Side-chain requirements for a minibinder against the acetyltransferase HPA2

A surface that mixes acidic and hydrophobic side chains poses a double problem: a binder must cover the nonpolar groups without burying carboxylates that have no partner. The site considered here, on the bacterial histone acetyltransferase HPA2, is such a surface, formed from helical segments and adjoining loops. Every structure and outcome below is a computational prediction, and none has been tested experimentally.

The target sequence is: MEIKPDDLSDQRVVALLEEHIDDMYRASPPESVHTLDLSALRSSDVSFWVLWQNETPVGCVALQEHENTWAEIKSMRSSNGHRGKGIGKQLLDYVLLVAKQRNYQYLRLETGCEDFFKPAREIYRRYGFVQRSPFADYADDPNSVFMEKAINPSFGEN

The starting binder, a helical protein of 66 residues, is: NPRERRAVSFFAQILGMAERRAAAGERDREFVRDIRERMEEQARRAGDPEALRDLEELIARVARLQ

The predicted pose of the binder on its target:
Amino acid sequence: MEIKPDDLSDQRVVALLEEHIDDMYRASPPESVHTLDLSALRSSDVSFWVLWQNETPVGCVALQEHENTWAEIKSMRSSNGHRGKGIGKQLLDYVLLVAKQRNYQYLRLETGCEDFFKPAREIYRRYGFVQRSPFADYADDPNSVFMEKAINPSFGEN
Amino acid sequence: NPRERRAVSFFAQILGMAERRAAAGERDREFVRDIRERMEEQARRAGDPEALRDLEELIARVARLQ
């Protein structure tokens, strides 16, 4: 399996993103869904990658950069037929490497508090993400959990 | 109201997906009906005139899928 940047022109990738939208529709109130649409995913501050198994997209992830100093994990997704097969781990390992290479101080994310999102919350905790208050333009929401992980703490002046 | 505008944006994404599926011959009458009902419920709660106007346009679009 191979992780590659993607430009969102492939209908197989669009179908994977639509699975994500389907899941959000079933799991969360619409006011609590923060999914980036295709236009937003193509923005210059967003990097988007797909994990391929041969010709099949089996997962994806985006990083949205904030102020060149930290990034938000967005659109993290394993294909429905490949859940529980370590795809989330591969994608998260990859974005942690990218965050180190780009010298981000933090990775941050919003995820749901519903049972549907429990596996995501568990993997983030295993990776050292800790719960925090809302960041950027987010507000408190009973359906949202906000998490962060320090990557490259700014300590370099000494 | 940012929360109401977020809901409109999400319904637009869902409706776009339903329209693509219908064009591909993958019509799901129950899903389309559920989308419409949830948008109508959202519209009844709306306090933001711009969000309500946009939501009413989406409701008109989903009616064309039925």
């Amino acid at each position: 399996m191979e992780i590659k940047p993607d430009d969102l022109s492939d209908q197989r990738v669009v179908a994977l993103l639509e699975e994500h939208i389907d899941d959000m529709y079933r799991a969360s109130p619409p006011e609590s869904v923060h999914t980036l649409d295709l236009s937003a995913l193509r923005s210059s501050d967003v990097s988007f990658w797909v994990l391929w198994q041969n010709e099949t997209p089996v997962g994806c992830v985006a990083l949205q950069e904030h102020e060149n100093t930290w990034a938000e994990i967005k659109s993290m997704r394993s294909s429905n037929g490949h859940r529980g097969k370590g795809i989330g781990k591969q994608l998260l390992d990859y974005v942690l490497l990218v965050a180190k290479q780009r010298n981000y101080q933090y990775l941050r994310l919003e995820t749901g508090c519903e049972d549907f999102f429990k596996p995501a919350r568990e993997i983030y905790r295993r990776y050292g993400f800790v719960q925090r208050s809302p960041f950027a333009d987010y507000a408190d929401d009973p359906n949202s959990v906000f998490m962060e992980k320090a990557i490259n703490p700014s300590f370099g002046e000494n | 109201n940012p929360r109401e505008r977020r809901a409109v944006s999400f319904f637009a994404q869902i409706l776009g997906m339903a329209e693509r599926r219908a064009a591909a011959g993958e019509r799901d009458r129950e899903f389309v009906r559920d989308i419409r009902e949830r948008m109508e419920e959202q519209a009844r709660r709306a306090g933001d005139p711009e969000a309500l106007r946009d939501l009413e346009e989406l409701i008109a679009r989903v009616a064309r899928l039925q």

The binder's first helix lies across target I21, M24, Y25, P30 and V33, with arginines reaching the surrounding acids. Its second helix meets target Y25 and E31. Each variant is built on, and compared with, the best design so far, called the template.

The first variant, E50->Q, neutralizes a glutamate in the binder's third helix that has no steady contact with the target. The predicted reading is that affinity probably does not change. Glutamine makes no lasting contact either, so this charge appears to matter little, and the template stays as it is.

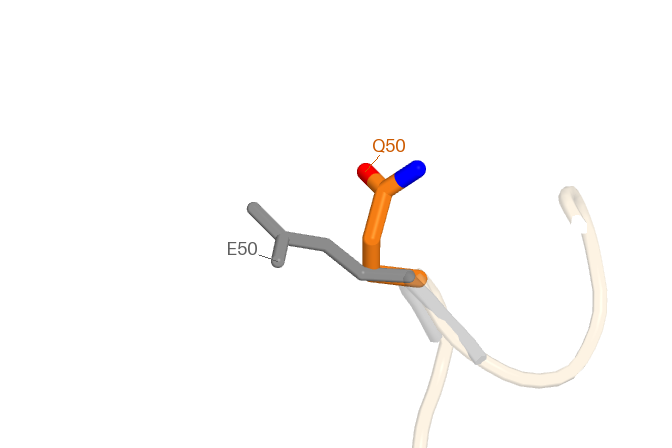
E50->Q, with no target residue near enough to draw; close-ups show old side chains in gray, new ones in orange and target residues in blue. Throughout, dashed lines are the polar contacts of just the one model drawn; a bond that most other predictions lack is treated as absent in the text.

The next variant combines R20->Y and F31->R. Binder R20 forms a salt bridge with target E18, while binder F31 rests against target Y25. The modelled grip loosens. The new tyrosine lies against target Q11 and V14, hydrogen bonding to the former, and the new arginine pairs with target D22 while still touching Y25. These contacts may not repay the lost bridge to E18, although either mutation could be responsible.

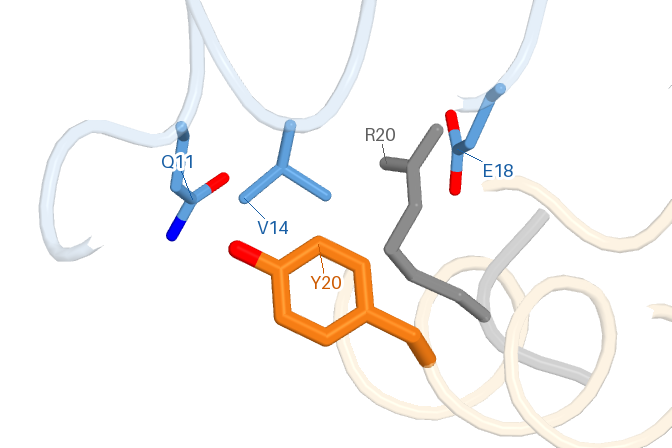
R20->Y with target Q11, V14 and E18.

F11->L and D34->Y alter a phenylalanine that touches target P30 and an aspartate that hydrogen bonds to target Y25. The pair leaves the binder much weaker in prediction, with no reliable placement on the target. Leucine may cover the proline poorly, or tyrosine may crowd Y25, but without a pose these remain conjectures.

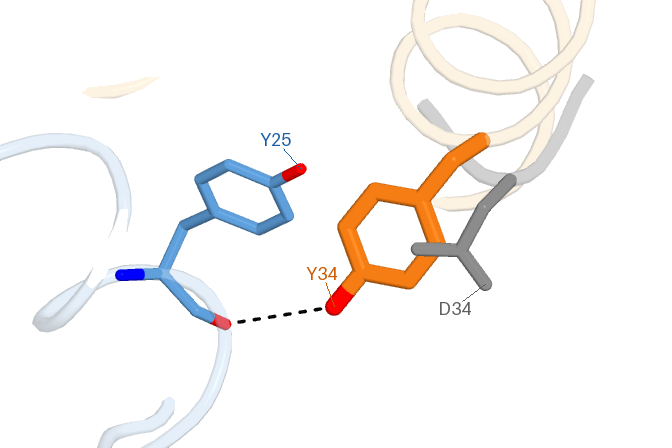
D34->Y with target Y25.

M17->V and F31->Y change a methionine lying against target E18 and D22, and the ring beside target Y25. Predicted affinity rises above that of the template, and both mutations are carried forward. Valine touches target E18 and I21, while tyrosine keeps the ring contact and adds a hydrogen bond to target D22. Binder R3 also gains a salt bridge to target E31. Giving D22 a hydroxyl neighbor in place of methionine plausibly helps, but the two contributions cannot be separated.

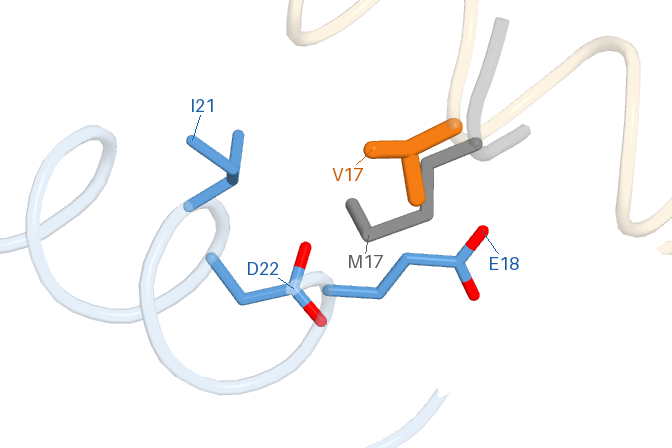
M17->V with target E18, I21 and D22.

I35->V is paired with Q42->H. Binder I35 contacts target Y25 through both packing and a backbone hydrogen bond, whereas binder Q42 only grazes target P30 and E31. The models point to a gain in affinity, and this variant becomes the template. Valine preserves the isoleucine's interactions, and histidine settles against P30 and hydrogen bonds to E31. A polar ring suits a proline next to a carboxylate, though the smaller valine may also contribute.

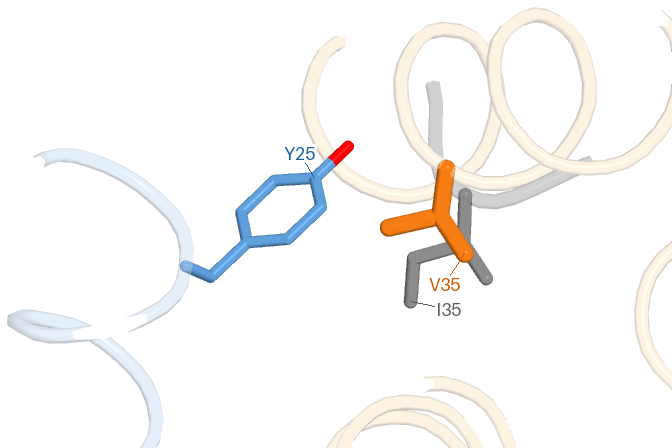
I35->V with target Y25.

I14->V and R21->P modify an isoleucine lying against target I21 and Y25 and an arginine bridged to target D22. The predicted hold loosens greatly, and no trustworthy pose emerges. Proline is the likelier cause, since it removes the positive charge and lacks the backbone hydrogen that a helix normally uses, but this variant alone cannot establish that.

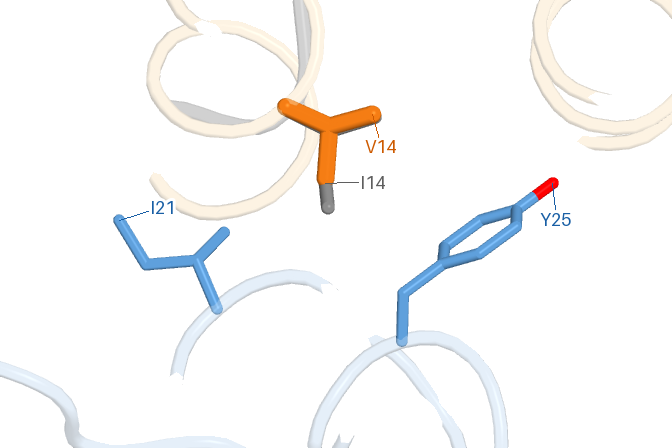
I14->V, with the variant laid onto the template's pose beside target I21 and Y25.

D34->N replaces the binder aspartate, which hydrogen bonds to target Y25 through both its backbone and its side chain, with the corresponding amide. This leaves an about equally good binder in prediction, and it is not adopted. Asparagine retains the side-chain bond, suggesting that a small polar group suffices here without a negative charge.

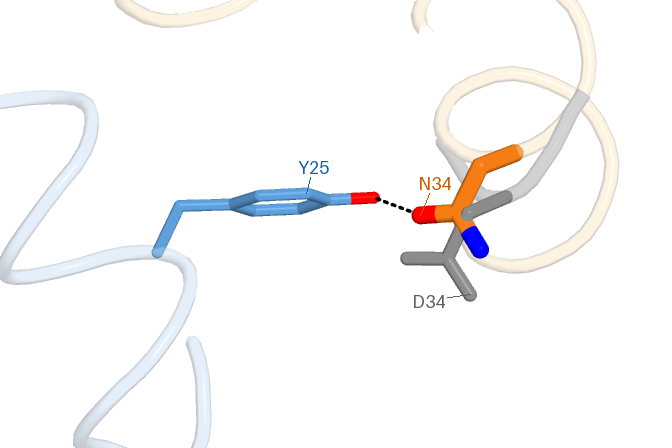
D34->N with target Y25.

R6->Y and A7->S act near the start of the first helix, where binder R6 lies along target E31, V33 and H34, and binder A7 sits against target P30 and E31. Computed affinity sinks below the template's. Tyrosine keeps E31 and H34 but loses V33, while serine retains the alanine's contacts and adds a hydrogen bond to the E31 backbone. That bond apparently does not offset the cost of the pair.

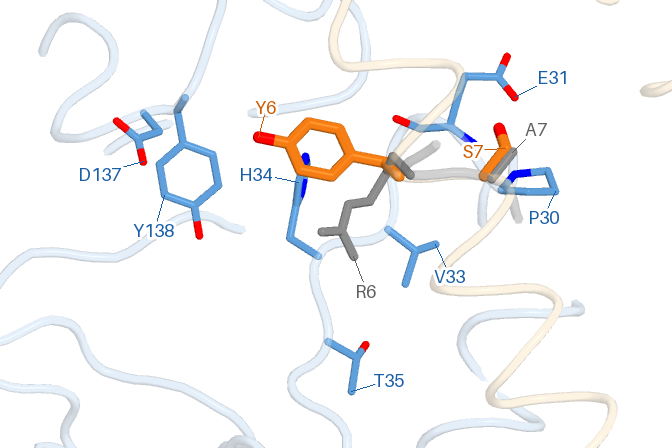
R6->Y and A7->S with target P30, E31, V33, H34, T35, D137 and Y138.

R6->H changes only the arginine that spans target E31, V33 and H34. The prediction is a probable loss of affinity. Histidine touches and hydrogen bonds to H34 but reaches neither E31 nor V33, and binder D34 loses its backbone bond to target Y25. Together with the tyrosine variant, this suggests that a long, flexible, positive side chain follows this stretch of the target better than a ring does.

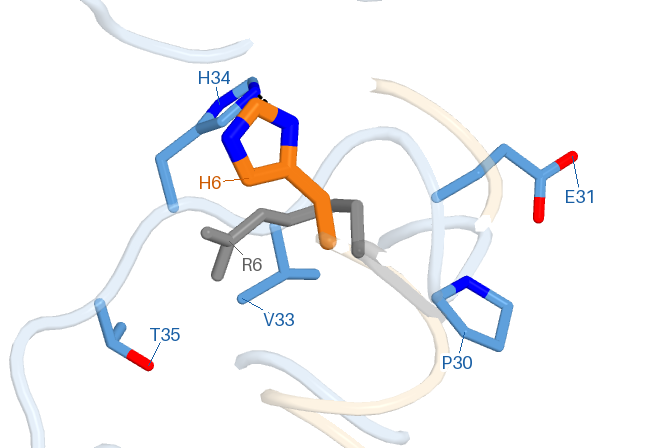
R6->H with target P30, E31, V33, H34 and T35.

A7->T and F10->M alter the alanine beside target P30 and E31 and the phenylalanine nestled among target I21, M24, Y25, P30 and V33. The grip is predicted to weaken. Threonine bonds to the E31 backbone, and methionine reaches the same neighbors as phenylalanine. Elsewhere, binder F11 gains contact with target Y25, but binder Q13, V17 and Y31 lose interactions with target T35, I21 and Y25, respectively. Either mutation may be shifting how the helices sit.

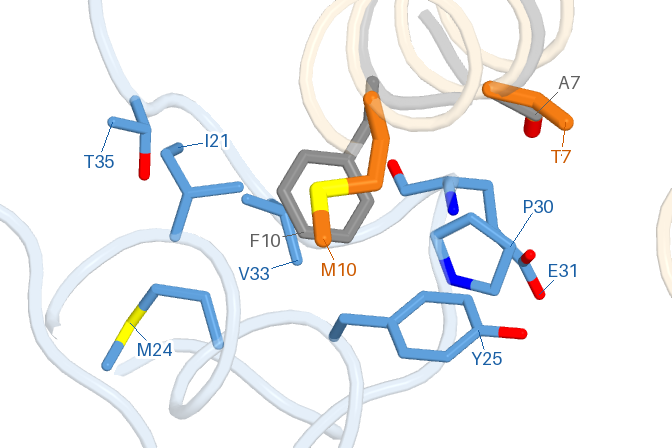
F10->M and A7->T with target I21, M24, Y25, P30, E31, V33 and T35.

F10->A and Y31->R replace that same phenylalanine and the binder tyrosine that engages target D22 and Y25. They leave a binder that is expected to be weaker. Alanine reaches only target P30 and V33, and several neighboring contacts rearrange. Arginine forms a salt bridge with D22 but gives up Y25 and approaches the like charge of target R26. An underfilled hydrophobic hollow and electrostatic repulsion are both plausible costs.

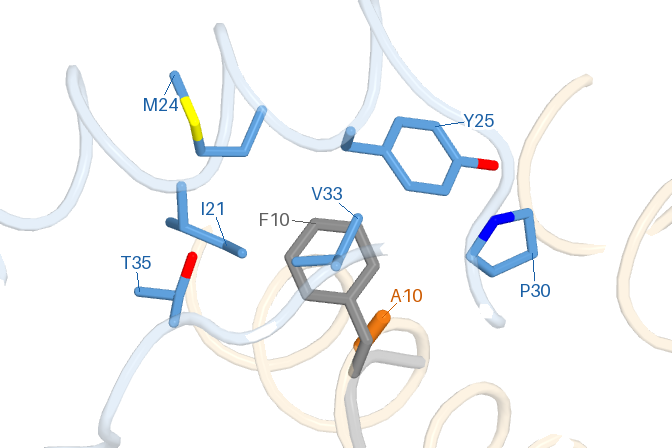
F10->A with target I21, M24, Y25, P30, V33 and T35.

I14->V, now on its own, removes one carbon from the binder side chain that meets target I21 and Y25. Predicted affinity climbs above the template's, and the valine is kept. It retains Y25 but loses I21, so the contacts do not explain the gain. Because the earlier pairing with R21->P used the same template, that collapse can now be attributed mainly to proline.

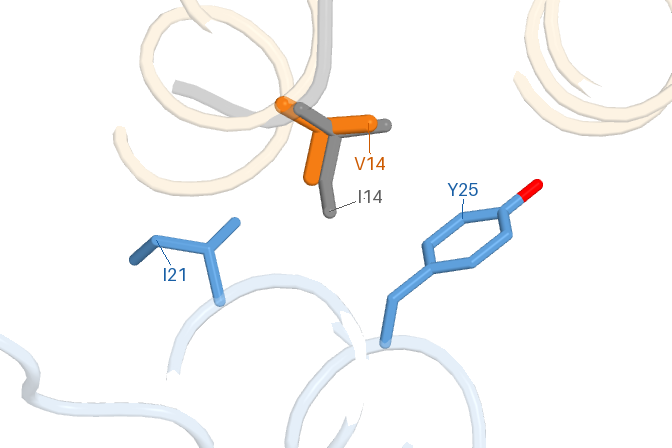
I14->V with target I21 and Y25.

R21->Y and Y31->H replace the binder arginine bridged to target D22 and the tyrosine that hydrogen bonds to that aspartate and touches target Y25. The calculation indicates a large loss of affinity, with no dependable bound arrangement. Disturbing both partners of D22 at once may leave its carboxylate poorly satisfied, though neither mutation is isolated.

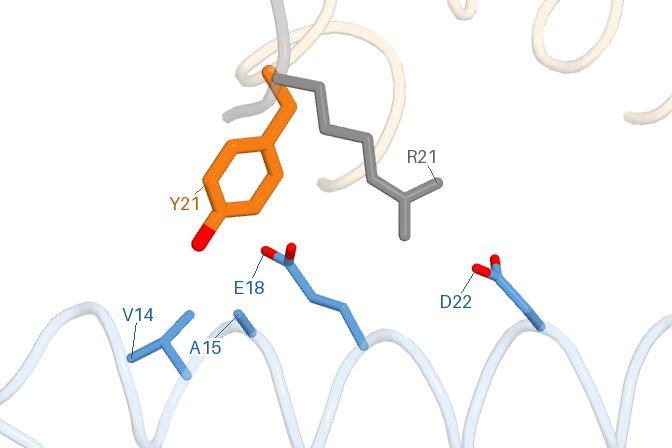
R21->Y, with the variant laid onto the template's pose near target V14, A15, E18 and D22.

V17->Y and R21->K change the valine against target E18 and I21 and, again, the arginine paired with target D22. The modelled grip slackens sharply. Tyrosine touches E18 but not I21, and lysine, despite its charge, makes no steady contact. Arginine's longer reach and broader hydrogen-bonding group may be needed, or the bulky tyrosine may hold the helix away.

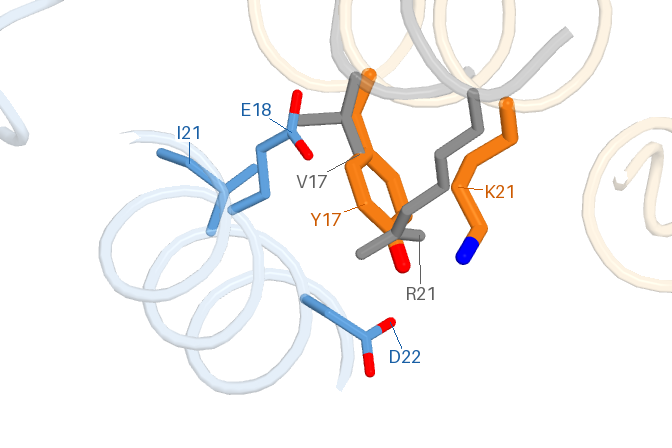
V17->Y and R21->K with target E18, I21 and D22.

V14->Q and H42->F exchange the binder valine beside target Y25 for a polar residue, and the histidine on target P30 for a nonpolar one. The result is a far weaker binder by prediction. Each newcomer keeps its predecessor's neighbor, and binder R45 gains a salt bridge to target E31, but binder Y31, D34 and V35 all lose interactions with Y25. The second helix appears to slip from this tyrosine, and either mutation could be the cause.

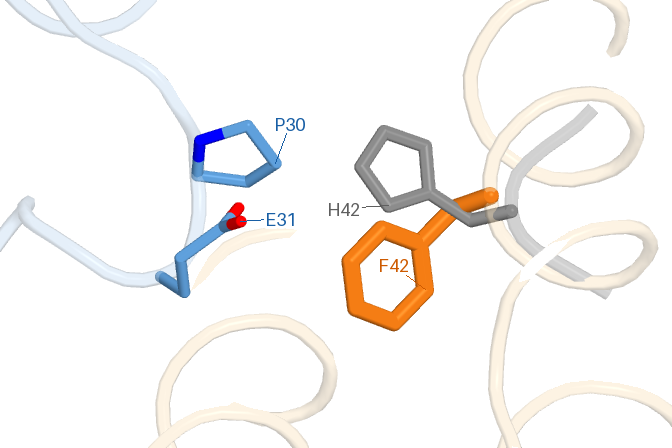
H42->F with target P30 and E31.

R3->M and Y31->V replace an arginine that touches target E31 and bridges to target D141, and the tyrosine engaging target D22 and Y25. Predicted affinity stays about level, and the template is retained. Methionine keeps only E31, while valine has no steady target contact. Unless the two effects cancel, neither the D141 bridge nor the binder's Y31 is essential in this setting.

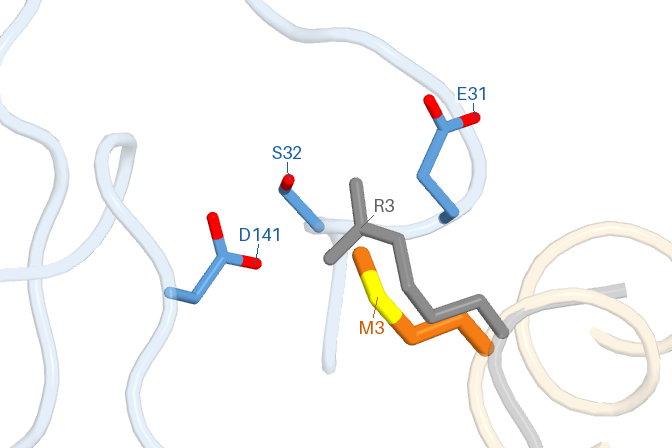
R3->M with target E31, S32 and D141.

F11->M substitutes a flexible chain for the binder ring on target P30. The models suggest a drop in affinity. Methionine still touches the proline, but binder Q13 loses a hydrogen bond to target T35. Aromatic faces stack well against proline, which may explain this result and could have contributed to the earlier loss with leucine.

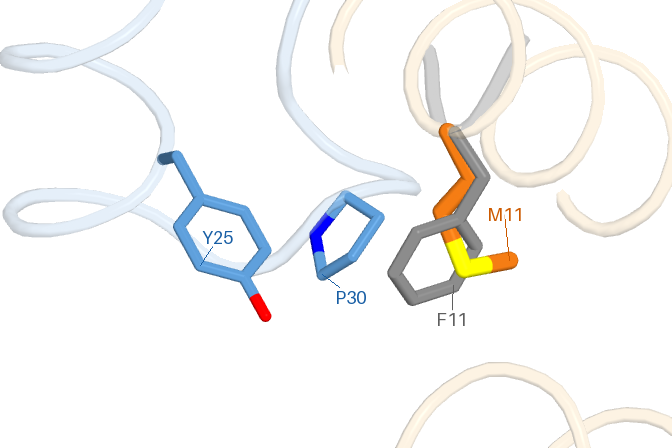
F11->M with target Y25 and P30.

A18->L enlarges an alanine in the binder's first helix that has no steady target contact. The predicted grip tightens, and the leucine is adopted. It makes no lasting contact itself, yet binder V14 now reaches target I21 and binder Y31 lies against target D22. The effect is presumably indirect, perhaps through altered packing between the binder's helices.

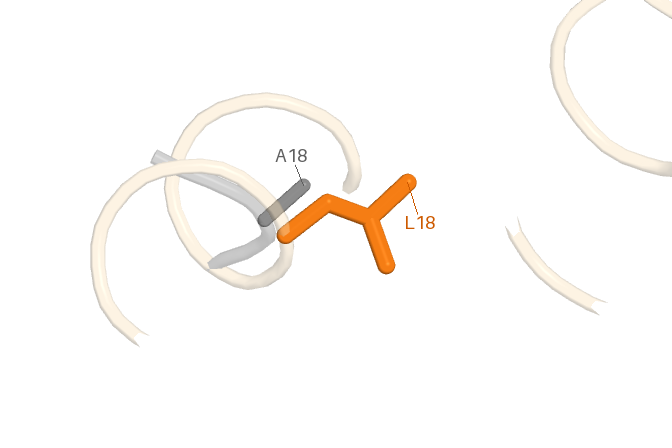
A18->L, with no target residue close enough to be drawn.

This variant is the best design overall, carrying I14->V, M17->V, A18->L, F31->Y, I35->V and Q42->H. It is predicted to bind far better than the starting design, with a confidently modelled interface.

Its sequence is: NPRERRAVSFFAQVLGVLERRAAAGERDREYVRDVRERMEEHARRAGDPEALRDLEELIARVARLQ

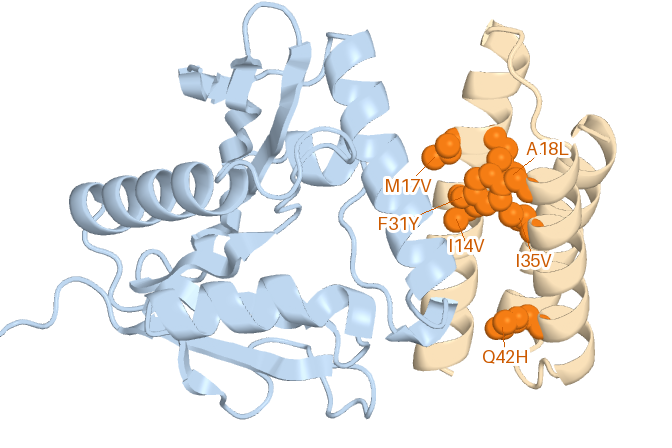
The final complex, with the target in pale blue, the binder in pale orange and side chains that differ from the start as orange spheres.

The predictions favor a binder that covers the target's hydrophobic center with aromatic rings and compact aliphatic groups. Binder F10 fills the hollow formed by target I21, M24, Y25, P30 and V33, and binder F11 covers P30. Valines at binder positions 14 and 17 suit the surface around target I21, while binder V35, R38 and a small polar residue at 34 surround target Y25. Leucine at binder position 18 appears to support this arrangement indirectly.

At the polar margin, the models favor arginine at binder position 6, along target E31, V33 and H34, and at positions 20 and 21, facing target E18 and D22. Binder Q13 hydrogen bonds to target T35, and histidine at binder position 42 suits target P30 and E31. Binder positions 3, 31 and 50 seem more tolerant, although arginine at 31 appears only in variants predicted to be weaker.

The clearest changes to avoid are proline at binder position 21, histidine at 6 and methionine at 11. Paired mutations also caution against any other replacement of binder R21, loss of the ring at 10, hydroxyl groups at 7, glutamine at 14, tyrosine at 17, 20 or 34, and phenylalanine at 42, with the reservation that none of these is tested alone.